The target, serine acetyltransferase from Enterococcus casseliflavus: MILRNLFGKNLSDKYFLLLRHEEYYFNNNNKILEKVYNLRKSKLGVKIGFDFPKNVISSGVSTPHLGSRIISSNAKIGKNFRVYVDVQIGSKNEKAPVIGDNVYIGPGAKLYGDIYIADNIKIGANSVVNRSFTEVGITIAGVPAKKVKDKTPPHPNTTFI

The starting binder, a nanobody (VHH): QVQLVQSGGGLVQAGGSLRLSCAASVRLEDILAQGWYRQAPGKQRELVADISTSGSTDYADSGKGRFTISRDNAKNTVYLQMNRLKPEDTAVYYCHAVPRSSDHGRAWGQGTQVTVSS

Co-folded model of the target and the binder:
């Protein structure tokens, strides 16, 4: 099946499959298979620029295009995380960002330190985020980042609880 | 589970001042962000001021220059000093805190009414 072979060659999907296997074996105390999948994930990661640690990112991650995404193992990231190329999420004093659900991070953004990013926040390209933003659904941008748009209303056919 | 107890508030003439307090059941170092939102009747809850663990502050435009958020780590308490109050500042003020724990959610205080008469 031609379409199946094309999907089987998606390097980002392969990377996250390896990450989820690493997590499964880590969480079930299989140190041998955890290490095997960590090594396979890391080898692919070097090629495509991905560095996603185990047990940091929740389900539904989206990485449009290949390229650099470097994420601290000290971070915590919610569901449906959308992260563009050249994004770094880093530690400061061994503390890293806590990021809610449905957060969008535009290309080139840098997030770091002991900060909280609320649900549904959109982060503009090339922004530097070094403080917390508690308002759900706002848009932030700039160096240093600040609020630039109020909440985006839900799409008419989107239900949000 | 973080509990927040608010105090302060009440009725004040326009141009007056009030200080709101919010005592937390945990050390302030264990809170990623905290501060105040407010809600006037028929309106959505809106940010007033936030302070992070690092001491970085964020103020809504409506209170910028008039409101000051501060904290006392020894008392596990955060304060909102509101000066030059206007009738449009009338609302229920809620403190909130985002705990550092892996649990997702924030704690809210019980709310305190601030009424500014003209």
């Amino acid at each position: 099946m031609i379409l199946r072979n094309l999907f089987g060659k998606n390097l980002s999907d392969k990377y996250f499959l390896l990450l989820r296997h690493e997590e499964y074996y880590f969480n079930n105390n299989n140190k041998i298979l955890e290490k095997v999948y960590n090594l396979r994930k890391s080898k692919l990661g070097v090629k495509i620029g991905f560095d996603f640690p185990k047990n940091v990112i929740s389900s539904g991650v989206s990485t449009p295009h290949l390229g650099s995404r470097i994420i601290s193992s000290n971070a915590k990231i919610g569901k449906n995380f959308r992260v563009y190329v050249d994004v770094q999420i880093g530690s400061k004093n061994e503390k890293a960002p806590v990021i809610g659900d449905n957060v969008y991070i535009g290309p080139g953004a840098k997030l770091y330190g002991d900060i909280y990013i609320a649900d549904n926040i959109k982060i503009g390209a090339n922004s530097v985020v070094n403080r917390s933003f508690t308002e759900v659904g706002i848009t932030i941008a700039g160096v240093p980042a600040k609020k630039v748009k109020d909440k985006t209303p839900p799409h008419p056919n989107t239900t949000f609880i | 589970q973080v509990q927040l107890v608010q105090s302060g508030g009440g009725l004040v003439q326009a141009g007056g001042s009030l200080r709101l307090s919010c005592a937390a059941s945990v050390r302030l170092e264990d809170i990623l962000a905290q501060g105040w939102y407010r809600q006037a009747p028929g309106k959505q809850r809106e940010l007033v001021a936030d302070i992070s663990t690092s001491g970085s502050t964020d103020y809504a435009d409506s209170g910028k220059g008039r409101f000051t958020i501060s904290r006392d780590n020894a008392k596990n308490t955060v304060y909102l000093q509101m000066n030059r109050l206007k009738p449009e500042d009338t609302a229920v003020y809620y403190c909130h805190a985002v705990p550092r724990s892996s649990d997702h959610g924030r704690a809210w205080g019980q709310g305190t009414q601030v009424t500014v008469s003209s």

The starting design sat on a group of target loops. Its L32 (CDR1) and V98 (CDR3) lay against target Y116, with L32 also reaching target V98 and D114. Two salt bridges flanked this patch, from binder R100 to target D114 and from binder D58 to target R131. The binder's Y37, D50, H96 and R106 gathered around target T134. Residues are numbered sequentially along each chain, not by an antibody scheme. All structures and binding outcomes described here were computed, and none was measured.

The first design, D58N with R100K, was strongly disfavored by the calculation relative to the start. Binder D58 had paired with target R131, and binder R100 with target D114. Asparagine removed the first charge, while lysine kept the second on a different head group. The variant could not be placed reliably on the target, so the loss of the acid was only a plausible cause.

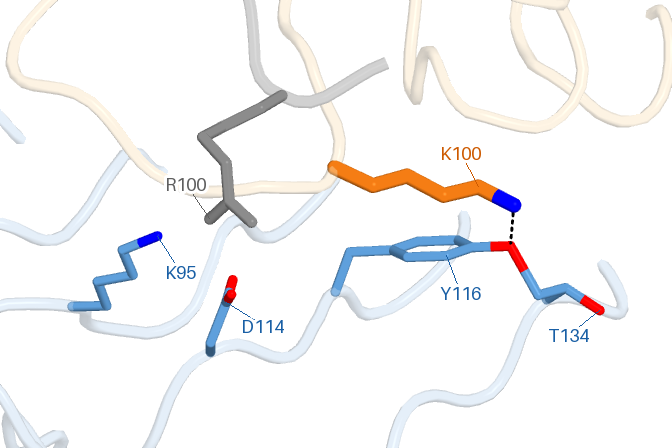
Binder change R100K near target K95, D114, Y116 and T134, with the old side chain in gray, the new one in orange and target residues in blue. Only one of the repeated predictions is pictured each time, with dashes for its possible hydrogen bonds; the text counts only contacts that most of the models share.

Combining D50T with R100Q underperformed the start by a wide margin in silico. The nanobody adopted a different pose: position 50 exchanged a hydrogen bond to target T134 for contact with target Y116, and position 100 left target D114 for a backbone hydrogen bond to target K76. Removing two charged anchors at once may have left too little to hold the original arrangement.

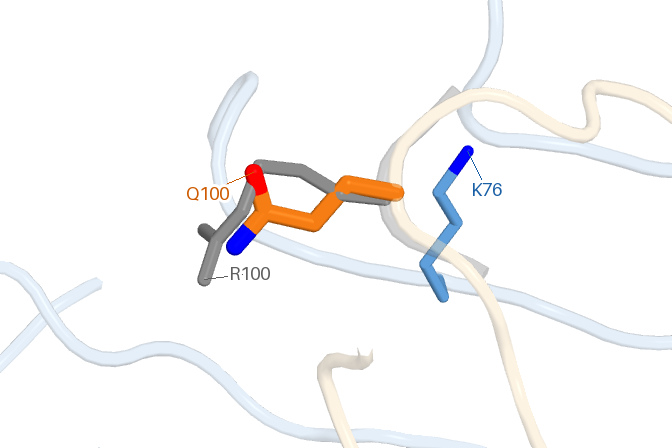
Binder change R100Q beside target K76, with the earlier binder superimposed on the new pose.

L32Y and D58S together were predicted to be highly deleterious. The tyrosine still lay on target V98 and Y116, and touched I115 in place of D114. Serine, short and uncharged, only grazed target R131, where aspartate had made a salt bridge. Binder Y37 and H96 also lost their contacts with target T134. The missing bridge was a likely cost, although the two changes were not separated.

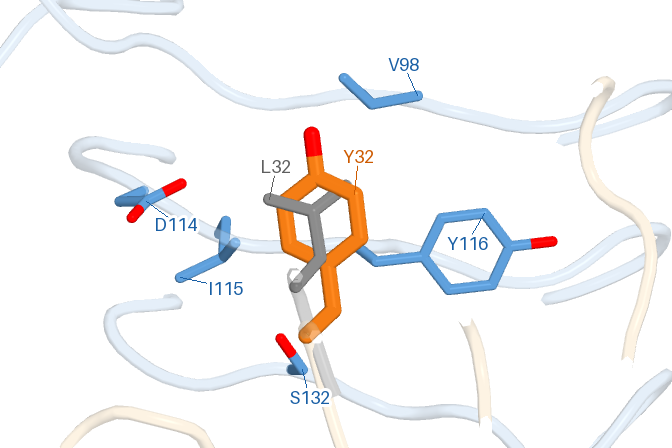
Binder change L32Y among target V98, D114, I115 and Y116.

A design carrying S52D and D103L outperformed the start in silico. In CDR2, S52 had hardly reached target S132, whereas aspartate rested against it and hydrogen-bonded to its backbone. Nearby, binder S56 gained hydrogen bonds to target R131. In CDR3, an aspartate with no lasting partner became a leucine that met target K76 and I77. Either the polar network or the added nonpolar contact could have supplied the gain, and both changes were carried forward.

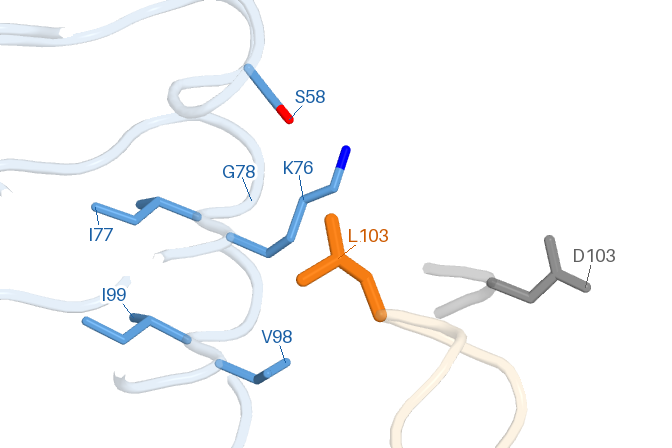
Binder change D103L near target K76, I77 and V98, with the earlier binder superimposed on the new pose.

Against this new best design so far, V98W with R100Q was heavily disfavored by the calculation. Binder V98 had leaned on target Y116, and binder R100 had bridged to target D114 while touching K95. No dependable pose emerged. Tryptophan may have been too large for the valine's space, and glutamine could not replace the charge pair.

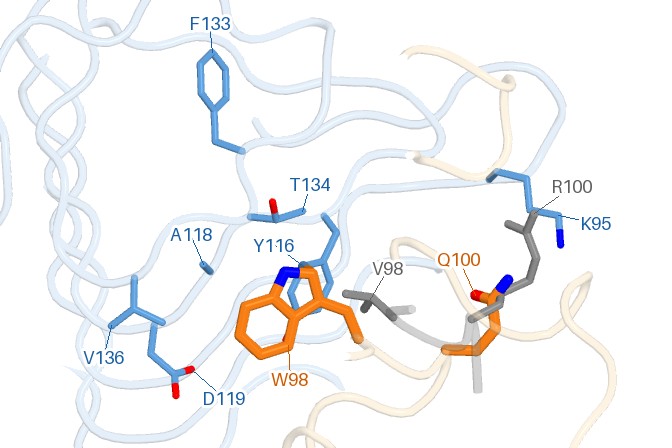
Binder changes V98W and R100Q, shown with target K95, Y116, F133 and T134.

L32F with H104G was predicted to be beneficial. Phenylalanine kept the leucine's contacts with target V98, D114 and Y116 and added I115, suggesting that a broad ring covered this largely nonpolar patch better. Glycine gave up only the histidine's glancing contacts with target D101 and D119. Elsewhere, binder Y37 and D50 lost their hydrogen bonds to target T134, which binder V98 now touched, and salt bridges formed from binder D50 to target R131 and from binder D61 to target K149. Neither change could be credited alone, and both joined S52D and D103L in the best design so far.

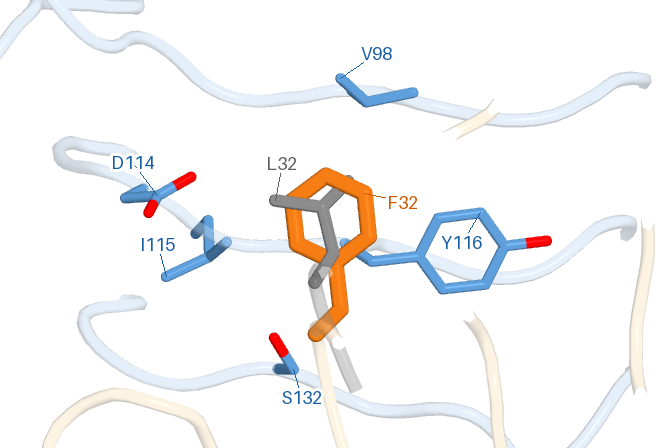
Binder change L32F among target V98, D114, I115 and Y116.

Adding A33H and R106L gave a design that underperformed severely in silico. Binder A33 had sat just within reach of target S132 and T134, and binder R106 had hydrogen-bonded to the T134 backbone. The variant's placement was uncertain. Histidine may have crowded a small space, and a leucine side chain had no hydrogen bond donor to offer.

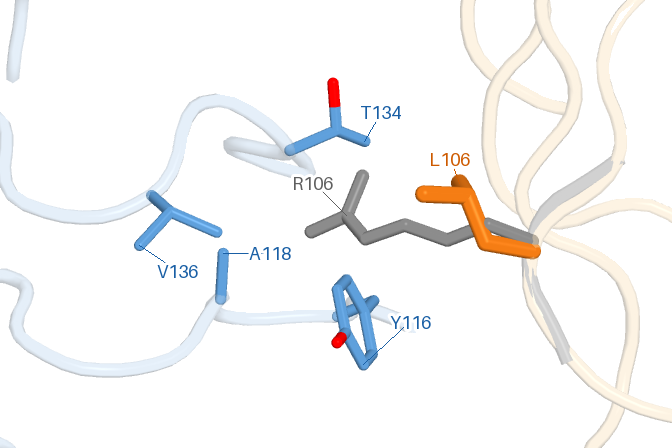
Binder change R106L, overlaid on the earlier pose, near target Y116, T134 and V136.

The calculation disfavored T57A with R100A. Binder position 57 only brushed target R131, whether as threonine or alanine. At position 100, alanine removed an unfavorable approach to the positive target K95, but also the salt bridge to target D114. The bridge seemed to be worth more than the relief from repulsion, and extra contact between binder D58 and target R131 did not make up the difference.

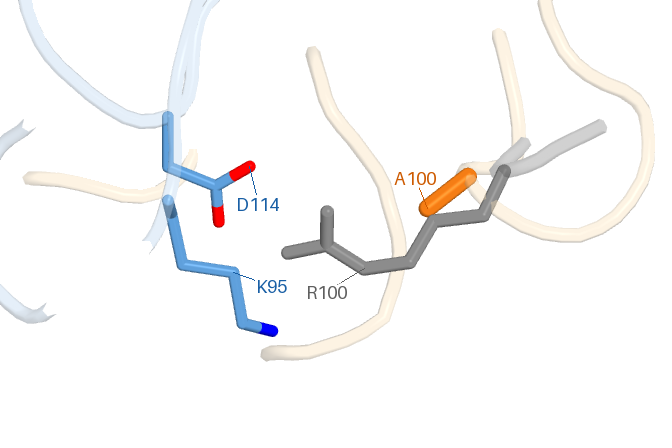
Binder change R100A beside target K95 and D114.

D52Q paired with D58E was predicted to be deleterious. Both longer side chains kept their interactions, Q52 with the backbone of target S132 and E58 with the charge of target R131, and both added packing. However, binder S56 lost its packing and backbone hydrogen bond to R131, and binder D61 lost its bridge to target K149. The extra length probably disturbed the fit of the surrounding residues.

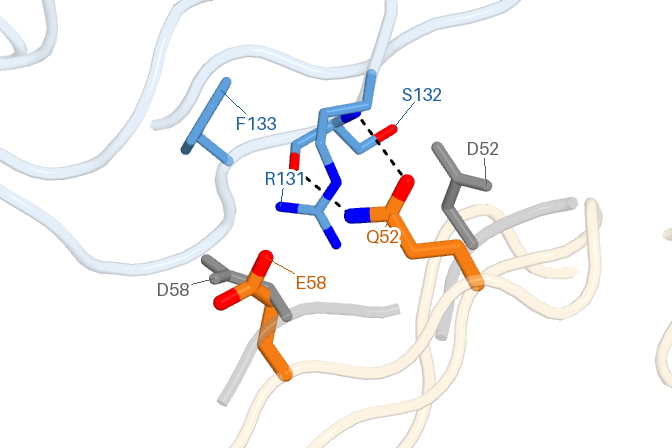
Binder changes D52Q and D58E near target R131, S132 and F133.

With D52E and T53S, the nanobody fell far below the best design so far in silico. Glutamate looked attractive locally, keeping the hydrogen bond to the target S132 backbone while adding one to its side chain and a salt bridge to target R131. Binder position 53 stayed at the fringe of target D114. As in the previous design, binder S56 lost its packing and backbone hydrogen bond to R131, which pointed to a cost of lengthening residue 52. The contacts did not explain why the drop was so large.

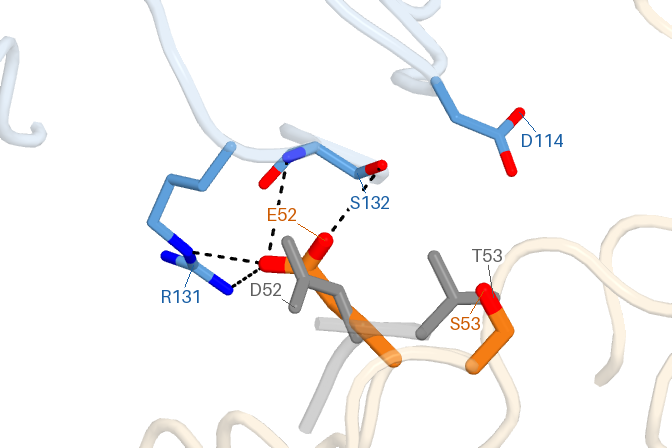
Binder changes D52E and T53S with target D114, R131 and S132.

T57R with R106T underperformed in silico. Arginine at binder position 57 made no more of target R131 than threonine had, and placed a positive charge in its vicinity. Threonine at 106 lost the hydrogen bond to the backbone of target T134, presumably because it was too short to reach. That was the clearer of the two possible costs.

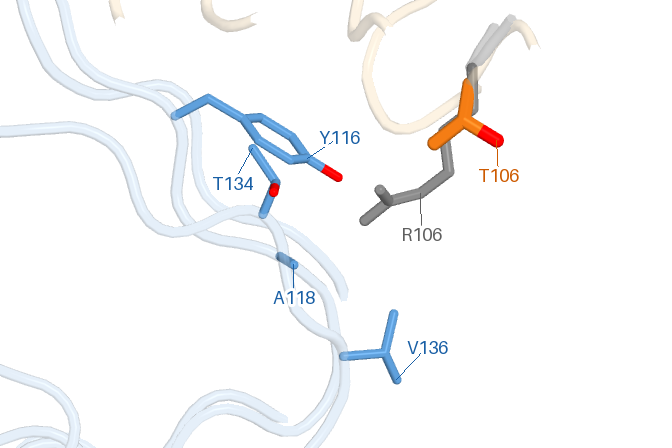
Binder change R106T near target Y116, A118, T134 and V136.

The pair D50Y and I51T was strongly disfavored by the calculation. Binder D50 had formed a salt bridge with target R131, which binder I51 only skirted. The variant had no well-defined pose. Replacing a small acid with a bulky neutral ring was the more obvious liability, though a polar residue at 51 might also have unsettled the nanobody's own packing.

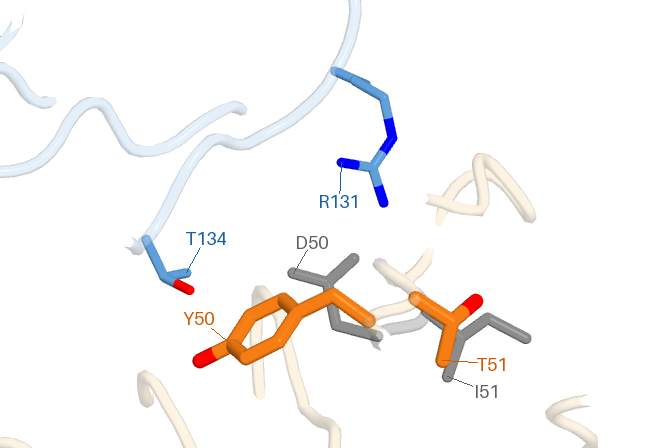
Binder changes D50Y and I51T, overlaid on the earlier pose, beside target R131 and T134.

A large deleterious effect was predicted for H96F with R100Q. Phenylalanine made fuller contact with target T134 than histidine had, and binder L103, G104 and R106 all gained contacts. Glutamine, however, reduced the salt bridge with target D114 to a hydrogen bond. Binder S56 also lost its hydrogen bonds to target R131, and binder D61 its bridge to target K149. More contact along CDR3 apparently could not pay for these polar losses.

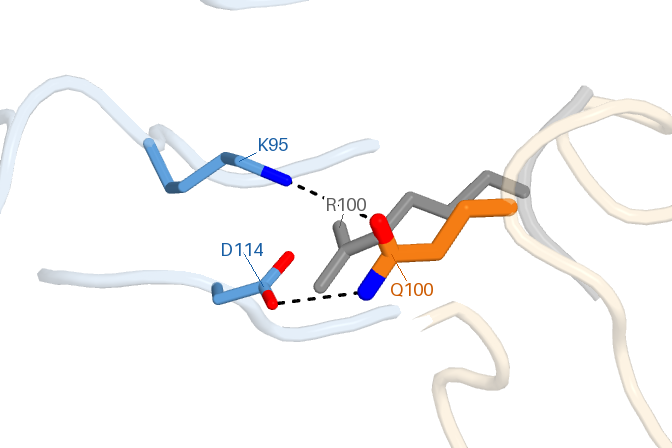
Binder change R100Q near target K95 and D114, with the earlier binder superimposed on the new pose.

F32Y with R100K was predicted to be neutral and was not carried forward. Tyrosine covered the same target residues as phenylalanine, and lysine kept the bridge to target D114 without the close approach to target K95. Both residues had appeared in strongly disfavored early designs, each alongside a loss of binder D58. Their tolerance here cast suspicion on D58N and D58S, although the background had since changed.

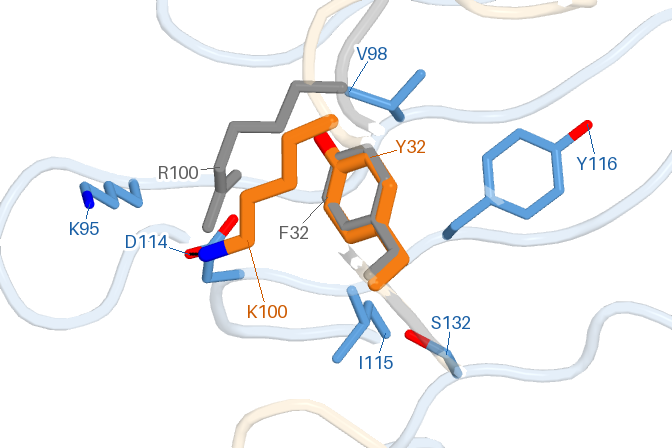
Binder changes F32Y and R100K among target K95, V98, D114, I115 and Y116.

The design with F32G and D50E underperformed greatly in silico. Glycine removed the ring that had covered target V98, D114, I115 and Y116, while glutamate lengthened the acid that had paired with target R131. No trustworthy pose remained to inspect. Loss of the nonpolar contact seemed the larger disruption, but the glutamate could have contributed.

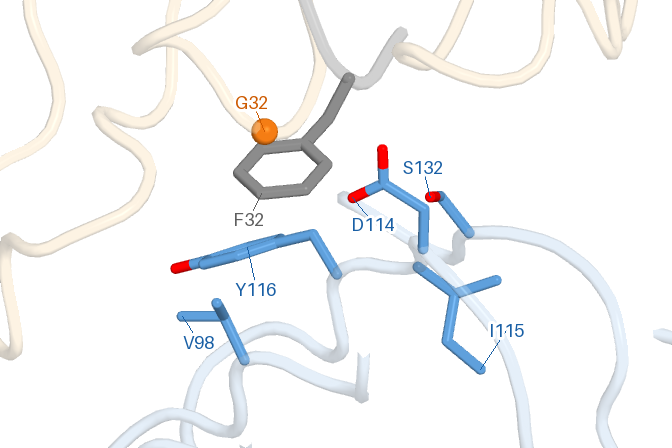
Binder change F32G among target V98, D114, I115 and Y116.

The calculation was essentially indifferent to I31L with T53N, and neither change was kept. Binder position 31 had no persistent target contact in either form. Asparagine at 53 hydrogen-bonded to both the backbone and the side chain of target D114, which threonine had scarcely touched. These bonds brought no clear predicted gain, perhaps because they merely replaced bonds to water.

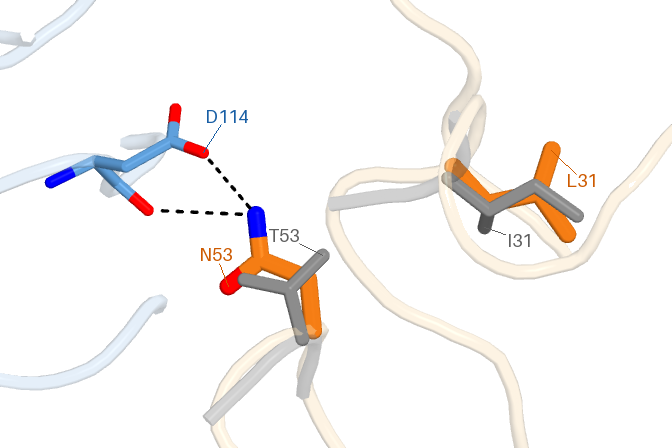
Binder changes T53N and I31L, shown with target D114.

D52T with V98T was predicted to be strongly deleterious. Binder T52 touched target S132 but lacked the hydrogen bond to its backbone, and binder T98 kept target Y116 but lost T134. The pose shifted: binder D50 left target R131 for a hydrogen bond to T134, and binder S56 lost its hydrogen bonds to R131. Removing the acid at 52 or bringing a hydroxyl into the nonpolar contact at 98 could each have started the slip.

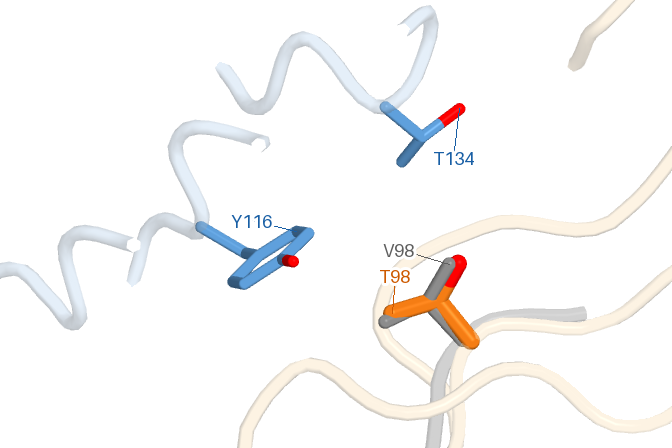
Binder change V98T beside target Y116 and T134.

The best design overall carried L32F, S52D, D103L and H104G. It outperformed the start in silico, and its interface was predicted with confidence. Its sequence was: QVQLVQSGGGLVQAGGSLRLSCAASVRLEDIFAQGWYRQAPGKQRELVADIDTSGSTDYADSGKGRFTISRDNAKNTVYLQMNRLKPEDTAVYYCHAVPRSSLGGRAWGQGTQVTVSS

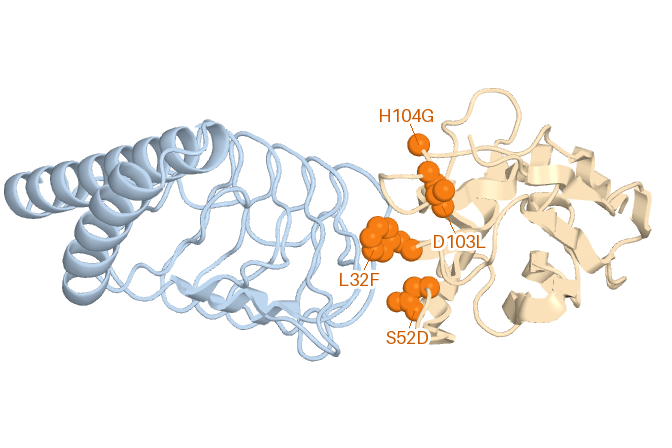
The whole final complex, with the target in pale blue, the binder in pale orange and side chains that differ from the start as orange spheres.

The predictions favored a binder with a nonpolar contact flanked by charge pairs. An aromatic ring at binder position 32, phenylalanine or tyrosine, suited the patch of target V98, I115 and Y116, with a compact valine at binder position 98 alongside. Target R131 and S132 were best met by short polar side chains in CDR2: aspartates at 50 and 58 for the salt bridges, aspartate at 52 for the S132 backbone, and S56 for hydrogen bonds to R131. Target D114 called for arginine or lysine at binder position 100, and the backbone of target T134 for the long reach of binder R106. In the framework, binder L47 lay against target E135 and binder D61 paired with target K149. Binder L103 and G104 arrived in favored designs, but neither was among the final interface's main contacts, and their separate value remained unknown.

Because changes always came in pairs, the things to avoid were inferred from patterns. The calculation disfavored designs that neutralized binder positions 50, 58 or 100, lengthened the side chain at 52, stripped the ring from 32, or replaced binder V98 or R106. Extra contacts alone did not bring better predicted binding, and designs that gained them while loosening the hold of binder S56 on target R131 consistently underperformed.